Scientist: How does a small helical protein grip a surface made largely of beta strands, where hydrophobic side chains lie among charged ones and exposed backbone groups need hydrogen-bond partners? That is the problem at this site on the purine-binding chemotaxis protein CheW from Inhella. The binder is a 65-residue minibinder.

The target sequence is: MFSSAVPETDTLPDDPRRVLTFSLAGADYALDLRWVREIRTPETPTPLPGQPPAVLGVTNLRGDMVPLLCLRTQLQQAAPTQGSGAVVVVQLPRGLLGLLVDAVQDVRELDAGDLRPPPFPQGRAAHLLGLYQTGRQPLQLLDPMALASDAALH

The starting binder is: DSEEFREKLIKLFIEMKKLMKDASEDTREEFSKKFQEILDTSENPEELMERMVELLKEFLKELNQ

The two are predicted to dock like this:
Amino acid sequence: MFSSAVPETDTLPDDPRRVLTFSLAGADYALDLRWVREIRTPETPTPLPGQPPAVLGVTNLRGDMVPLLCLRTQLQQAAPTQGSGAVVVVQLPRGLLGLLVDAVQDVRELDAGDLRPPPFPQGRAAHLLGLYQTGRQPLQLLDPMALASDAALH
Amino acid sequence: DSEEFREKLIKLFIEMKKLMKDASEDTREEFSKKFQEILDTSENPEELMERMVELLKEFLKELNQ
């Protein structure tokens, strides 16, 4: 029954965006809040054999098996998040995905007109929808569908 | 609606993390365990939000001491 409106609204709203912001290795990122189901403290996942390094394993979220993706590893080639990070649980059409991040920061409302195109549409920037210039450094808006695809999650 | 409810929970989590920034490690750990227990054991959105509000009040008293 998790046919929530997510599959029928594959495209994100244009304006304005409400986003969850978070940090990874000193850089600022965002996700459209409509993807975000909840935020949890990290738990040790059950490892899965044969997965890419960024896929740390699975966790049990109230009976659902949720893959845990370390965004530091996926995006920055940095060591996995250590200590007390946070897990941002997103609802994708194919199921839940947990994104391990260094720290959640805030919920913000951003104008669509402030969104700049990503600098590299392919390769390292394939998971970016764009950049917001809203503070001391760019806020990188992520596409969780692309994150799941790049991690070879099935 | 459930979108508004989810947003309220996310904002509550973030606000409580901000309030606990200067709290002891034991206090932050206790909060995290209670927060997740409420998420995992509440049967409906109304119960969940009520328990989250109670958790916030408890921790505000501790932080204001």
């Amino acid at each position: 029954m998790f046919s929530s409106a997510v599959p029928e609204t594959d495209t994100l709203p244009d304006d304005p965006r409400r986003v969850l912001t978070f940090s990874l290795a000193g850089a600022d990122y965002a996700l459209d809040l409509r993807w975000v189901r909840e935020i949890r403290t990290p738990e040790t996942p059950t490892p899965l054999p044969g997965q890419p390094p960024a896929v740390l394993g699975v966790t049990n979220l109230r009976g659902d098996m949720v893959p845990l993706l370390c965004l530091r590893t996926q995006l920055q080639q940095a060591a996995p998040t250590q200590g007390s990070g946070a897990v941002v649980v997103v609802q994708l059409p194919r199921g839940l995905l947990g994104l391990l991040v260094d720290a959640v920061q805030d919920v913000r409302e951003l104008d669509a007109g402030d969104l700049r195109p990503p600098p590299f549409p392919q390769g390292r920037a394939a998971h970016l929808l764009g950049l917001y210039q809203t503070g001391r450094q760019p806020l990188q808006l992520l596409d969780p569908m692309a994150l799941a695809s790049d991690a070879a999650l099935h | 609606d459930s979108e508004e409810f989810r947003e309220k929970l996310i904002k509550l989590f973030i606000e409580m993390k901000k309030l606990m920034k200067d709290a002891s490690e034991d206090t932050r750990e206790e909060f995290s365990k209670k927060f997740q227990e409420i998420l995992d054991t509440s049967e409906n959105p109304e119960e969940l939000m009520e328990r989250m509000v109670e958790l916030l009040k408890e921790f505000l008293k501790e932080l204001n001491q």

Colleague: Its first two helices face the site. Every structure and binding effect we discuss is a computational prediction, not a measurement. Each mutant carries one substitution in the binder and is compared with the parent sequence, meaning the best design up to that point.

Scientist: Ser32, in helix 2, rests against the target's Thr41. Is weaker binding predicted for serine 32 to asparagine?

Colleague: No, comparable binding is expected. Asn32 rests on the same threonine. Elsewhere, binder Arg6 gains a hydrogen bond to the backbone of target Val36, while binder Gln36 loses one to target Glu43. One neutral polar residue seems as good as the other, and serine stays.

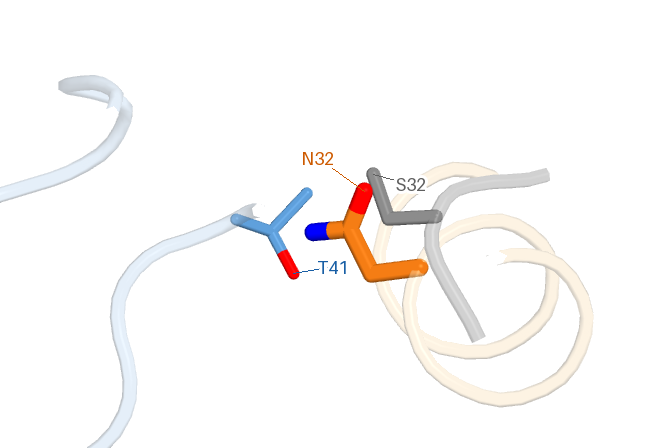
Serine 32 to asparagine, with the old side chain in gray, the new one in orange and target Thr41 in blue. Only one of the repeated predictions is pictured each time, with dashes for its possible hydrogen bonds; the description keeps to bonds found in a majority of the models.

Scientist: Lys18, in helix 1, only grazes the target's Gln105. Is lysine 18 to asparagine likely to hurt the interaction?

Colleague: No, the predicted interaction stays about the same. Asn18 also just brushes that glutamine, so there is probably little to gain or lose in the exchange. The parent sequence keeps its lysine.

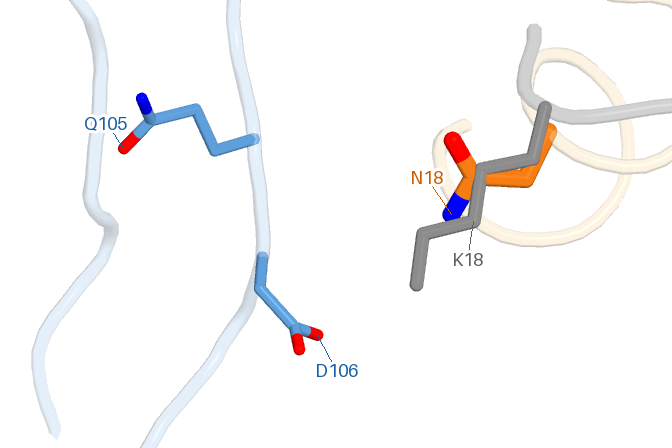
Lysine 18 to asparagine, with target Gln105 and Asp106.

Scientist: Arg6, in helix 1, lies against the target's Arg37. If the arginine 6 to serine mutant were built, would it beat the parent sequence?

Colleague: Probably not; it is predicted to fall far short. It has no reliable bound arrangement from which to read contacts. I would infer that serine is too short to reach the surface that arginine covers.

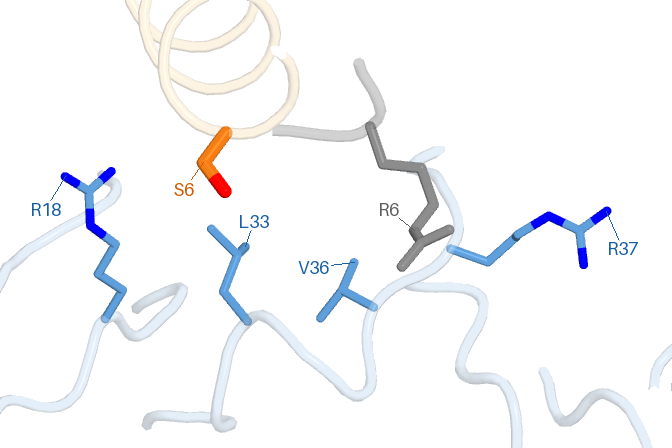
Arginine 6 to serine, overlaid on the parent's pose, with target Arg18, Leu33, Val36 and Arg37.

Scientist: Asp40, in helix 2, forms salt bridges with the target's Arg40 and Arg62 and presses against the latter, though it also sits near the negative charge of target Glu43. Does aspartate 40 to isoleucine enhance predicted binding?

Colleague: No, predicted binding is greatly diminished, and the binder cannot be placed with confidence. Isoleucine presumably leaves the two arginines without their countercharge.

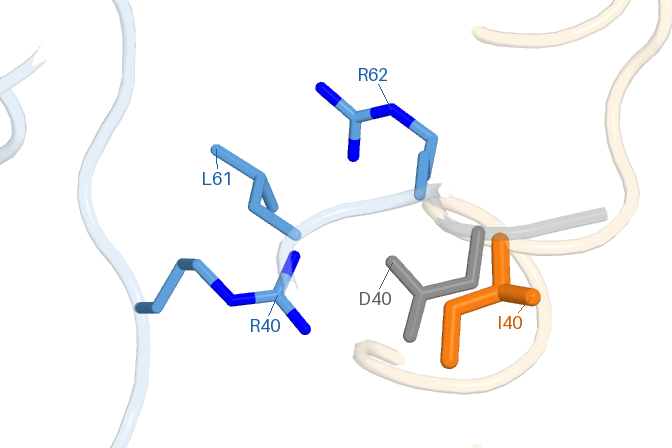
Aspartate 40 to isoleucine, overlaid on the parent's pose, with target Arg40, Leu61 and Arg62.

Scientist: Next door, the binder's Leu39 hydrogen-bonds through its backbone to target Arg62. Is leucine 39 to proline expected to give the target a stronger partner?

Colleague: No, a far weaker one is predicted, with no dependable binding geometry. Proline lacks an amide hydrogen and tends to disrupt helices, so it may distort the stretch that presents both this backbone contact and the binder's Asp40.

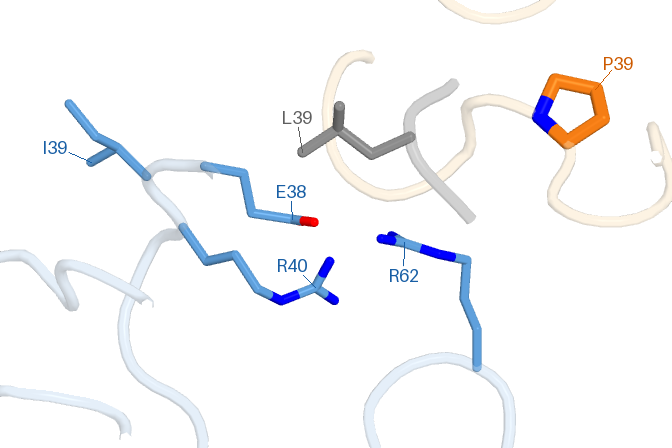
Leucine 39 to proline, overlaid on the parent's pose, with target Glu38, Ile39, Arg40 and Arg62.

Scientist: Back at binder Asp40, paired with its two target arginines, is the aspartate 40 to alanine mutant predicted to bind less well?

Colleague: Yes, much weaker binding is expected, again with no trustworthy placement. Alanine is small and suits a helix, so isoleucine's branched bulk is unlikely to be the whole explanation there. Both mutants lose the carboxylate, which is the likelier cause.

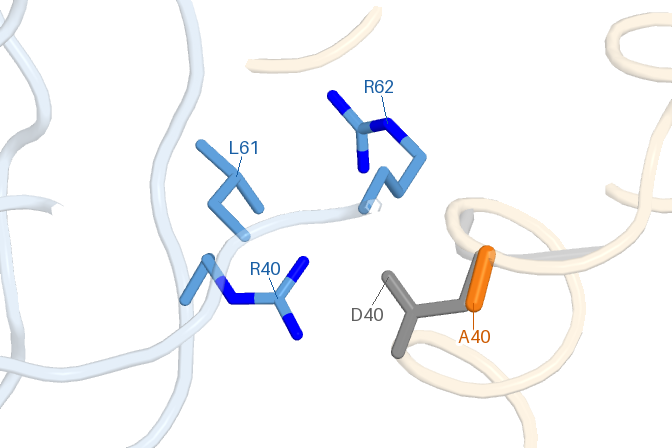
Aspartate 40 to alanine, overlaid on the parent's pose, with target Arg40, Leu61 and Arg62.

Scientist: The parent sequence still has Ser32 against target Thr41. Could you tell me whether serine 32 to glutamate is likely to hurt?

Colleague: No, it is predicted to help, and Glu32 joins the parent sequence. It touches the same threonine and makes no salt bridge, so the contacts don't explain the gain. Glutamate favors helices more than serine does, and its charge may suit a site with several arginines.

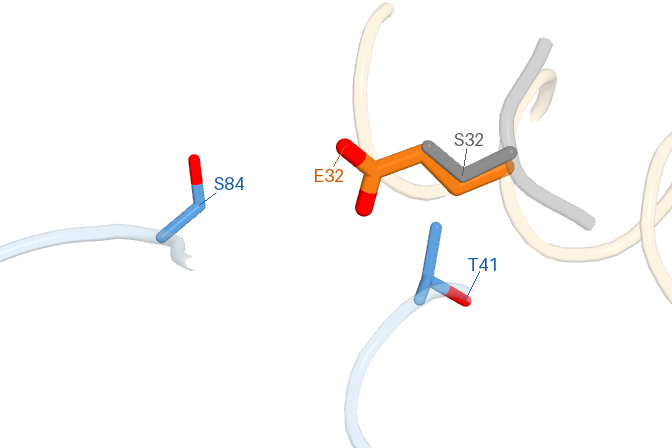
Serine 32 to glutamate, with target Thr41 and Ser84.

Scientist: In this new parent, Asp40 still bridges to target Arg40 and Arg62. Would an aspartate 40 to lysine mutant outdo it?

Colleague: Probably not; its computed binding falls far short. Lys40 hardly reaches target Arg62, and binder Gln36 loses its hydrogen bond to the backbone of target Thr41. As with isoleucine and alanine, the salt bridges are gone, and a positive charge probably adds repulsion.

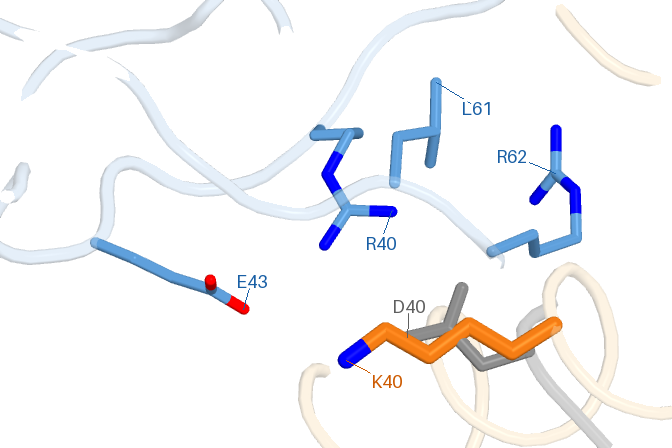
Aspartate 40 to lysine, with target Arg40, Glu43, Leu61 and Arg62.

Scientist: Take the binder's Glu32, resting on target Thr41. Is modelled binding enhanced by glutamate 32 to lysine?

Colleague: No, it is sharply diminished in the prediction, even though Lys32 keeps that contact and adds a hydrogen bond to the backbone of target Pro42. With serine and asparagine level, glutamate better and lysine much worse, a preference for negative charge is a reasonable inference.

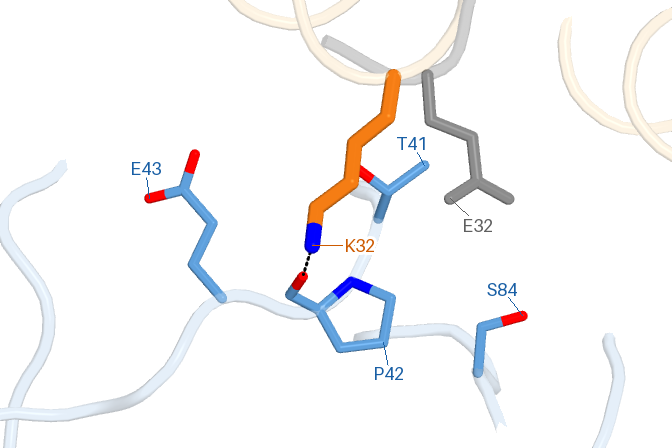
Glutamate 32 to lysine, with target Thr41, Pro42, Glu43 and Ser84.

Scientist: Binder Arg6 now hydrogen-bonds to the backbone of target Val36, besides leaning on target Arg37. Is arginine 6 to phenylalanine predicted to make a stronger partner?

Colleague: No, the modelled partner is far weaker, and its position on the target is uncertain. Bulk alone apparently cannot replace arginine, perhaps because a phenyl ring has no hydrogen-bond donor to offer the backbone.

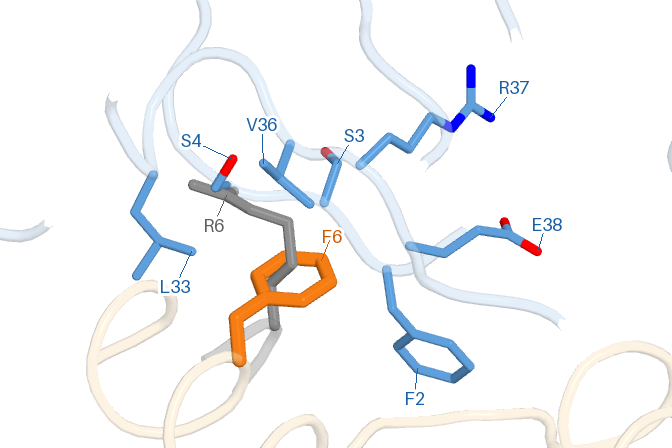
Arginine 6 to phenylalanine, with target residues including Leu33, Val36, Arg37 and Glu38.

Scientist: Phe35, in helix 2, makes only glancing contact with target Ile39. Would weaker binding be expected from phenylalanine 35 to tyrosine?

Colleague: No, better binding is predicted, and Tyr35 is carried forward. It settles against that isoleucine and hydrogen-bonds to its backbone, although binder Phe13 loses contact with target Arg40 and Thr41. The added hydroxyl probably satisfies an exposed polar group on the strand while the aromatic ring is preserved.

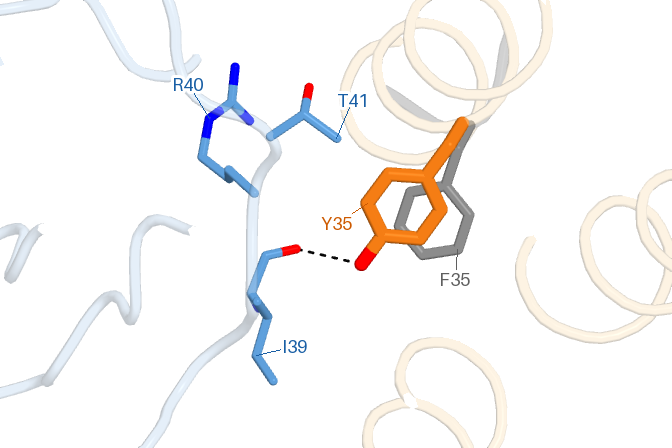
Phenylalanine 35 to tyrosine, with target Ile39, Arg40 and Thr41.

Scientist: Met52, in the binder's third helix, has no consistent contact with the target. Is methionine 52 to leucine likely to do harm?

Colleague: Yes, it is predicted to hurt binding. Leu52 makes no consistent contact either, so the interface offers no explanation. The branched side chain might fit less well among the binder's own helices.

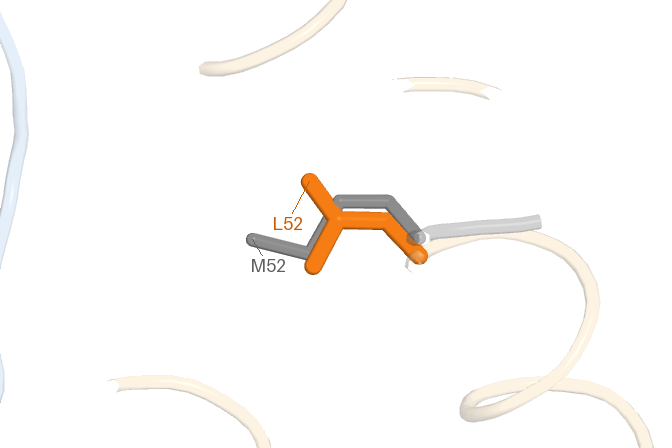
Methionine 52 to leucine, with no target residue near enough to draw.

Scientist: With Tyr35 in place, binder Arg6 still bonds to the backbone of target Val36 and lies against target Arg37, close to its like charge. Would arginine 6 to phenylalanine beat this parent sequence?

Colleague: Probably not; it is expected to fall far short. Phe6 lies against target Arg37, and binder Pro45 and Leu48 pick up contacts with target Phe2. Binder Lys11 also no longer sits near the like charge of target Arg18. Evidently none of that compensates, and the missing backbone bond is a plausible reason.

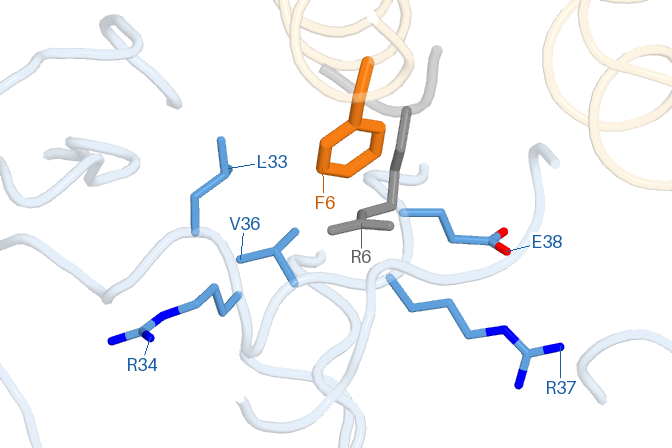
Arginine 6 to phenylalanine, with target Leu33, Arg34, Val36, Arg37 and Glu38.

Scientist: Leu19, in helix 1, makes no lasting contact with the target. Is leucine 19 to valine expected to enhance binding?

Colleague: No, computed binding is diminished. Val19 likewise stays off the target, but binder Phe13 loses its contact with target Val104. The effect is probably indirect, since valine is shorter and less comfortable in a helix and could shift how helix 1 sits.

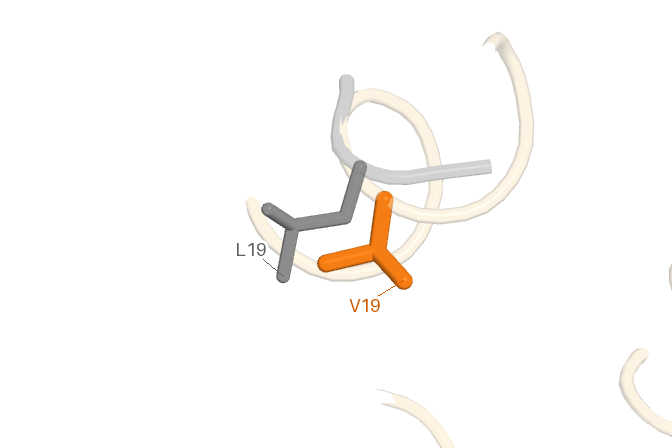
Leucine 19 to valine, with no target residue close enough to show.

Scientist: Gln36, in helix 2, lies along target Arg40 and hydrogen-bonds to the backbone of target Thr41. Could you check whether glutamine 36 to tyrosine is expected to give a stronger partner?

Colleague: The prediction is for a far weaker one, without a credible docked arrangement. A large, rigid ring probably cannot fit where the slender glutamine reaches the backbone.

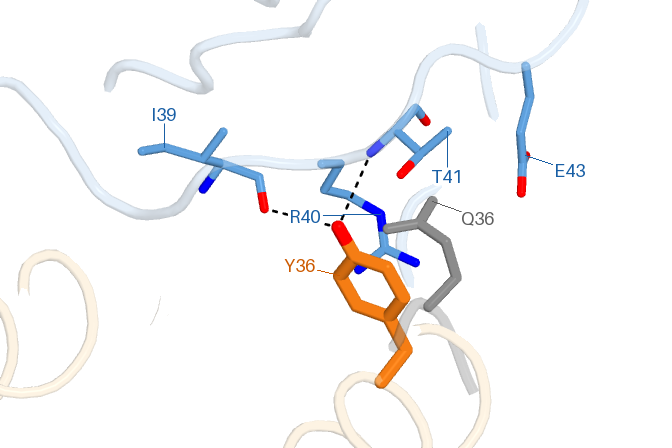
Glutamine 36 to tyrosine, with target Ile39, Arg40, Thr41 and Glu43.

Scientist: Phe13, in helix 1, sits against the target's Ile39 and Val104. Is the phenylalanine 13 to glutamine mutant predicted to bind less well?

Colleague: No, better binding is expected, and Gln13 enters the parent sequence. It contacts target Glu38 and Ile39 and hydrogen-bonds to the latter's backbone. Binder Ile14 gains contacts with target Leu20 and Ile39, and binder Arg6 adds a bond to the backbone of target Leu33. Some packing is lost: binder Arg6 with target Arg37, binder Ile10 with target Ile39, and binder Asp40 with target Arg62. My inference is that the amide satisfies the strand's backbone while Ile14 takes over the hydrophobic work.

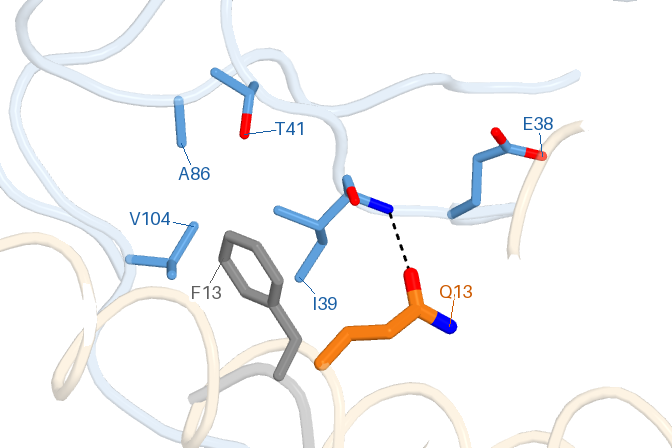
Phenylalanine 13 to glutamine, with target Glu38, Ile39, Thr41, Ala86 and Val104.

Scientist: Binder Arg6 now bonds to the target backbone at both Leu33 and Val36. Is arginine 6 to phenylalanine likely to hurt in this setting?

Colleague: Yes, it is predicted to hurt, though less severely than in the earlier parents. Phe6 rests on target Arg37, while binder Glu3 gains contact with target Arg34 and binder Ile10 with target Ile39. The extra packing seems a poor trade for those backbone bonds.

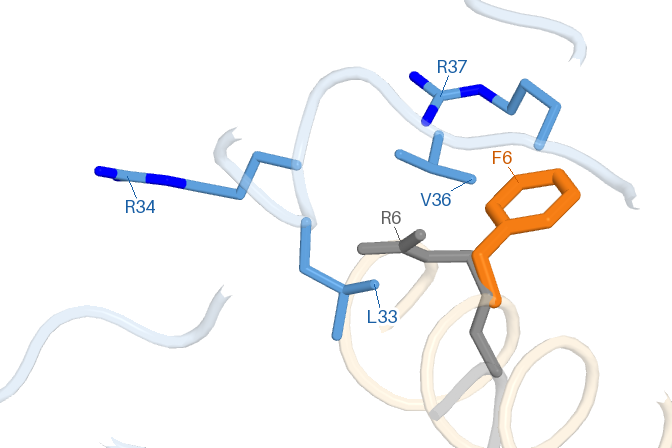
Arginine 6 to phenylalanine, with target Leu33, Arg34, Val36 and Arg37.

Scientist: Binder Leu39 now touches target Arg40 and keeps its backbone bond to target Arg62. If built, would leucine 39 to tyrosine beat the parent sequence?

Colleague: Probably not; modelled binding falls far short. Tyr39 contacts target Glu38 instead. Binder Gln36 loses its packing and backbone bond with target Thr41, binder Lys17 leaves target Val104, and binder Arg6 comes up against the like charge of target Arg37. The larger ring seems to unsettle the interface, so this position may need both a regular helix and moderate size.

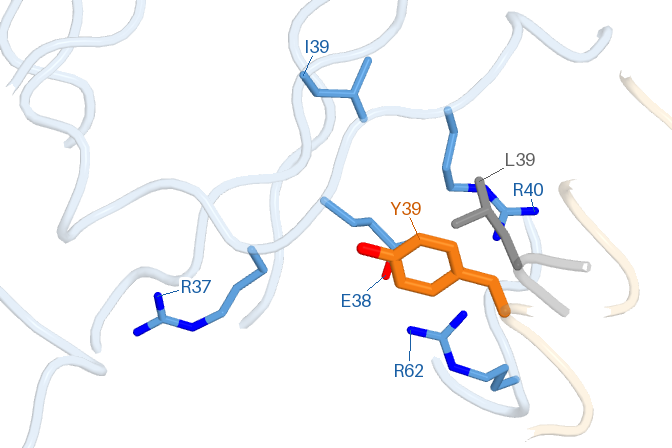
Leucine 39 to tyrosine, with target Arg37, Glu38, Ile39, Arg40 and Arg62.

Scientist: In the parent sequence, Gln36 touches target Arg40 and Thr41 and bonds to the threonine's backbone. Is computed binding enhanced by glutamine 36 to glutamate?

Colleague: No, predicted binding is essentially unaltered, so glutamine stays. Glu36 keeps those contacts and adds a salt bridge to target Arg40 and another hydrogen bond to target Thr41. Unlike tyrosine, it preserves glutamine's shape, but the cost of stripping water from its charge may cancel the new bonds.

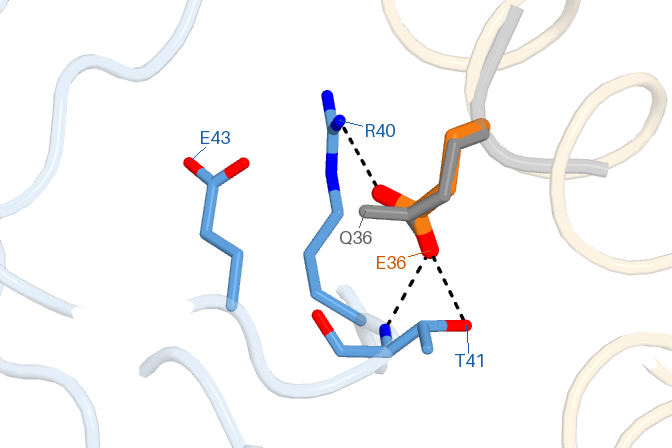
Glutamine 36 to glutamate, with target Arg40, Thr41 and Glu43.

Scientist: Which design comes out best overall?

Colleague: The one combining serine 32 to glutamate, phenylalanine 35 to tyrosine and phenylalanine 13 to glutamine. It is predicted to bind far better than the starting binder, with a confidently modelled interface.

Its sequence is: DSEEFREKLIKLQIEMKKLMKDASEDTREEFEKKYQEILDTSENPEELMERMVELLKEFLKELNQ

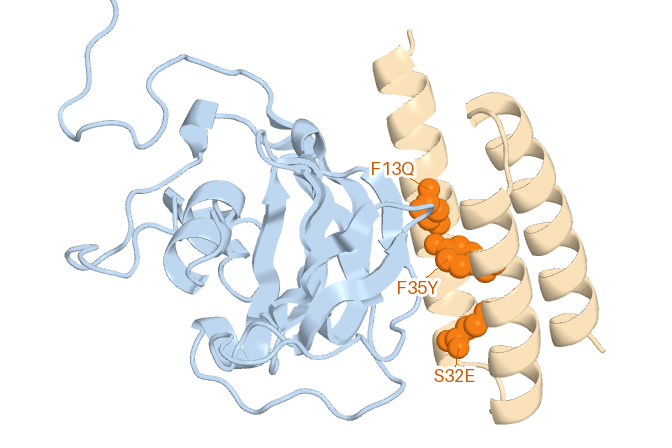
The whole final complex, with the target pale blue, the binder pale orange and the side chains that differ from the start as orange spheres.

Scientist: So what does this target want from a binder?

Colleague: The predictions favor side chains that hydrogen-bond to its backbone. Binder Gln13 and Tyr35 both reach target Ile39, binder Arg6 reaches target Leu33 and Val36, and either glutamine or glutamate at binder position 36 reaches target Thr41. They also favor acidic residues on helix 2, with glutamate at 32 and an aspartate at 40 that pairs with target Arg40, alongside leucine at 39. In helix 1, Ile10 and Ile14 supply hydrophobic packing and Glu7 pairs with target Arg18, though no mutant tests those positions.

Scientist: And what should a design avoid?

Colleague: The predictions argue against removing the binder's negative charge at 40, putting lysine at 32, or trading Arg6 for a short or purely hydrophobic side chain. They also disfavor tyrosine at 36 or 39 and proline at 39. Even mild substitutions away from the interface, at Leu19 and Met52, carry a predicted cost. Extra contacts alone are no guarantee of a gain, and the predictions favor adding polar ones while keeping the existing bonds to the target's backbone intact.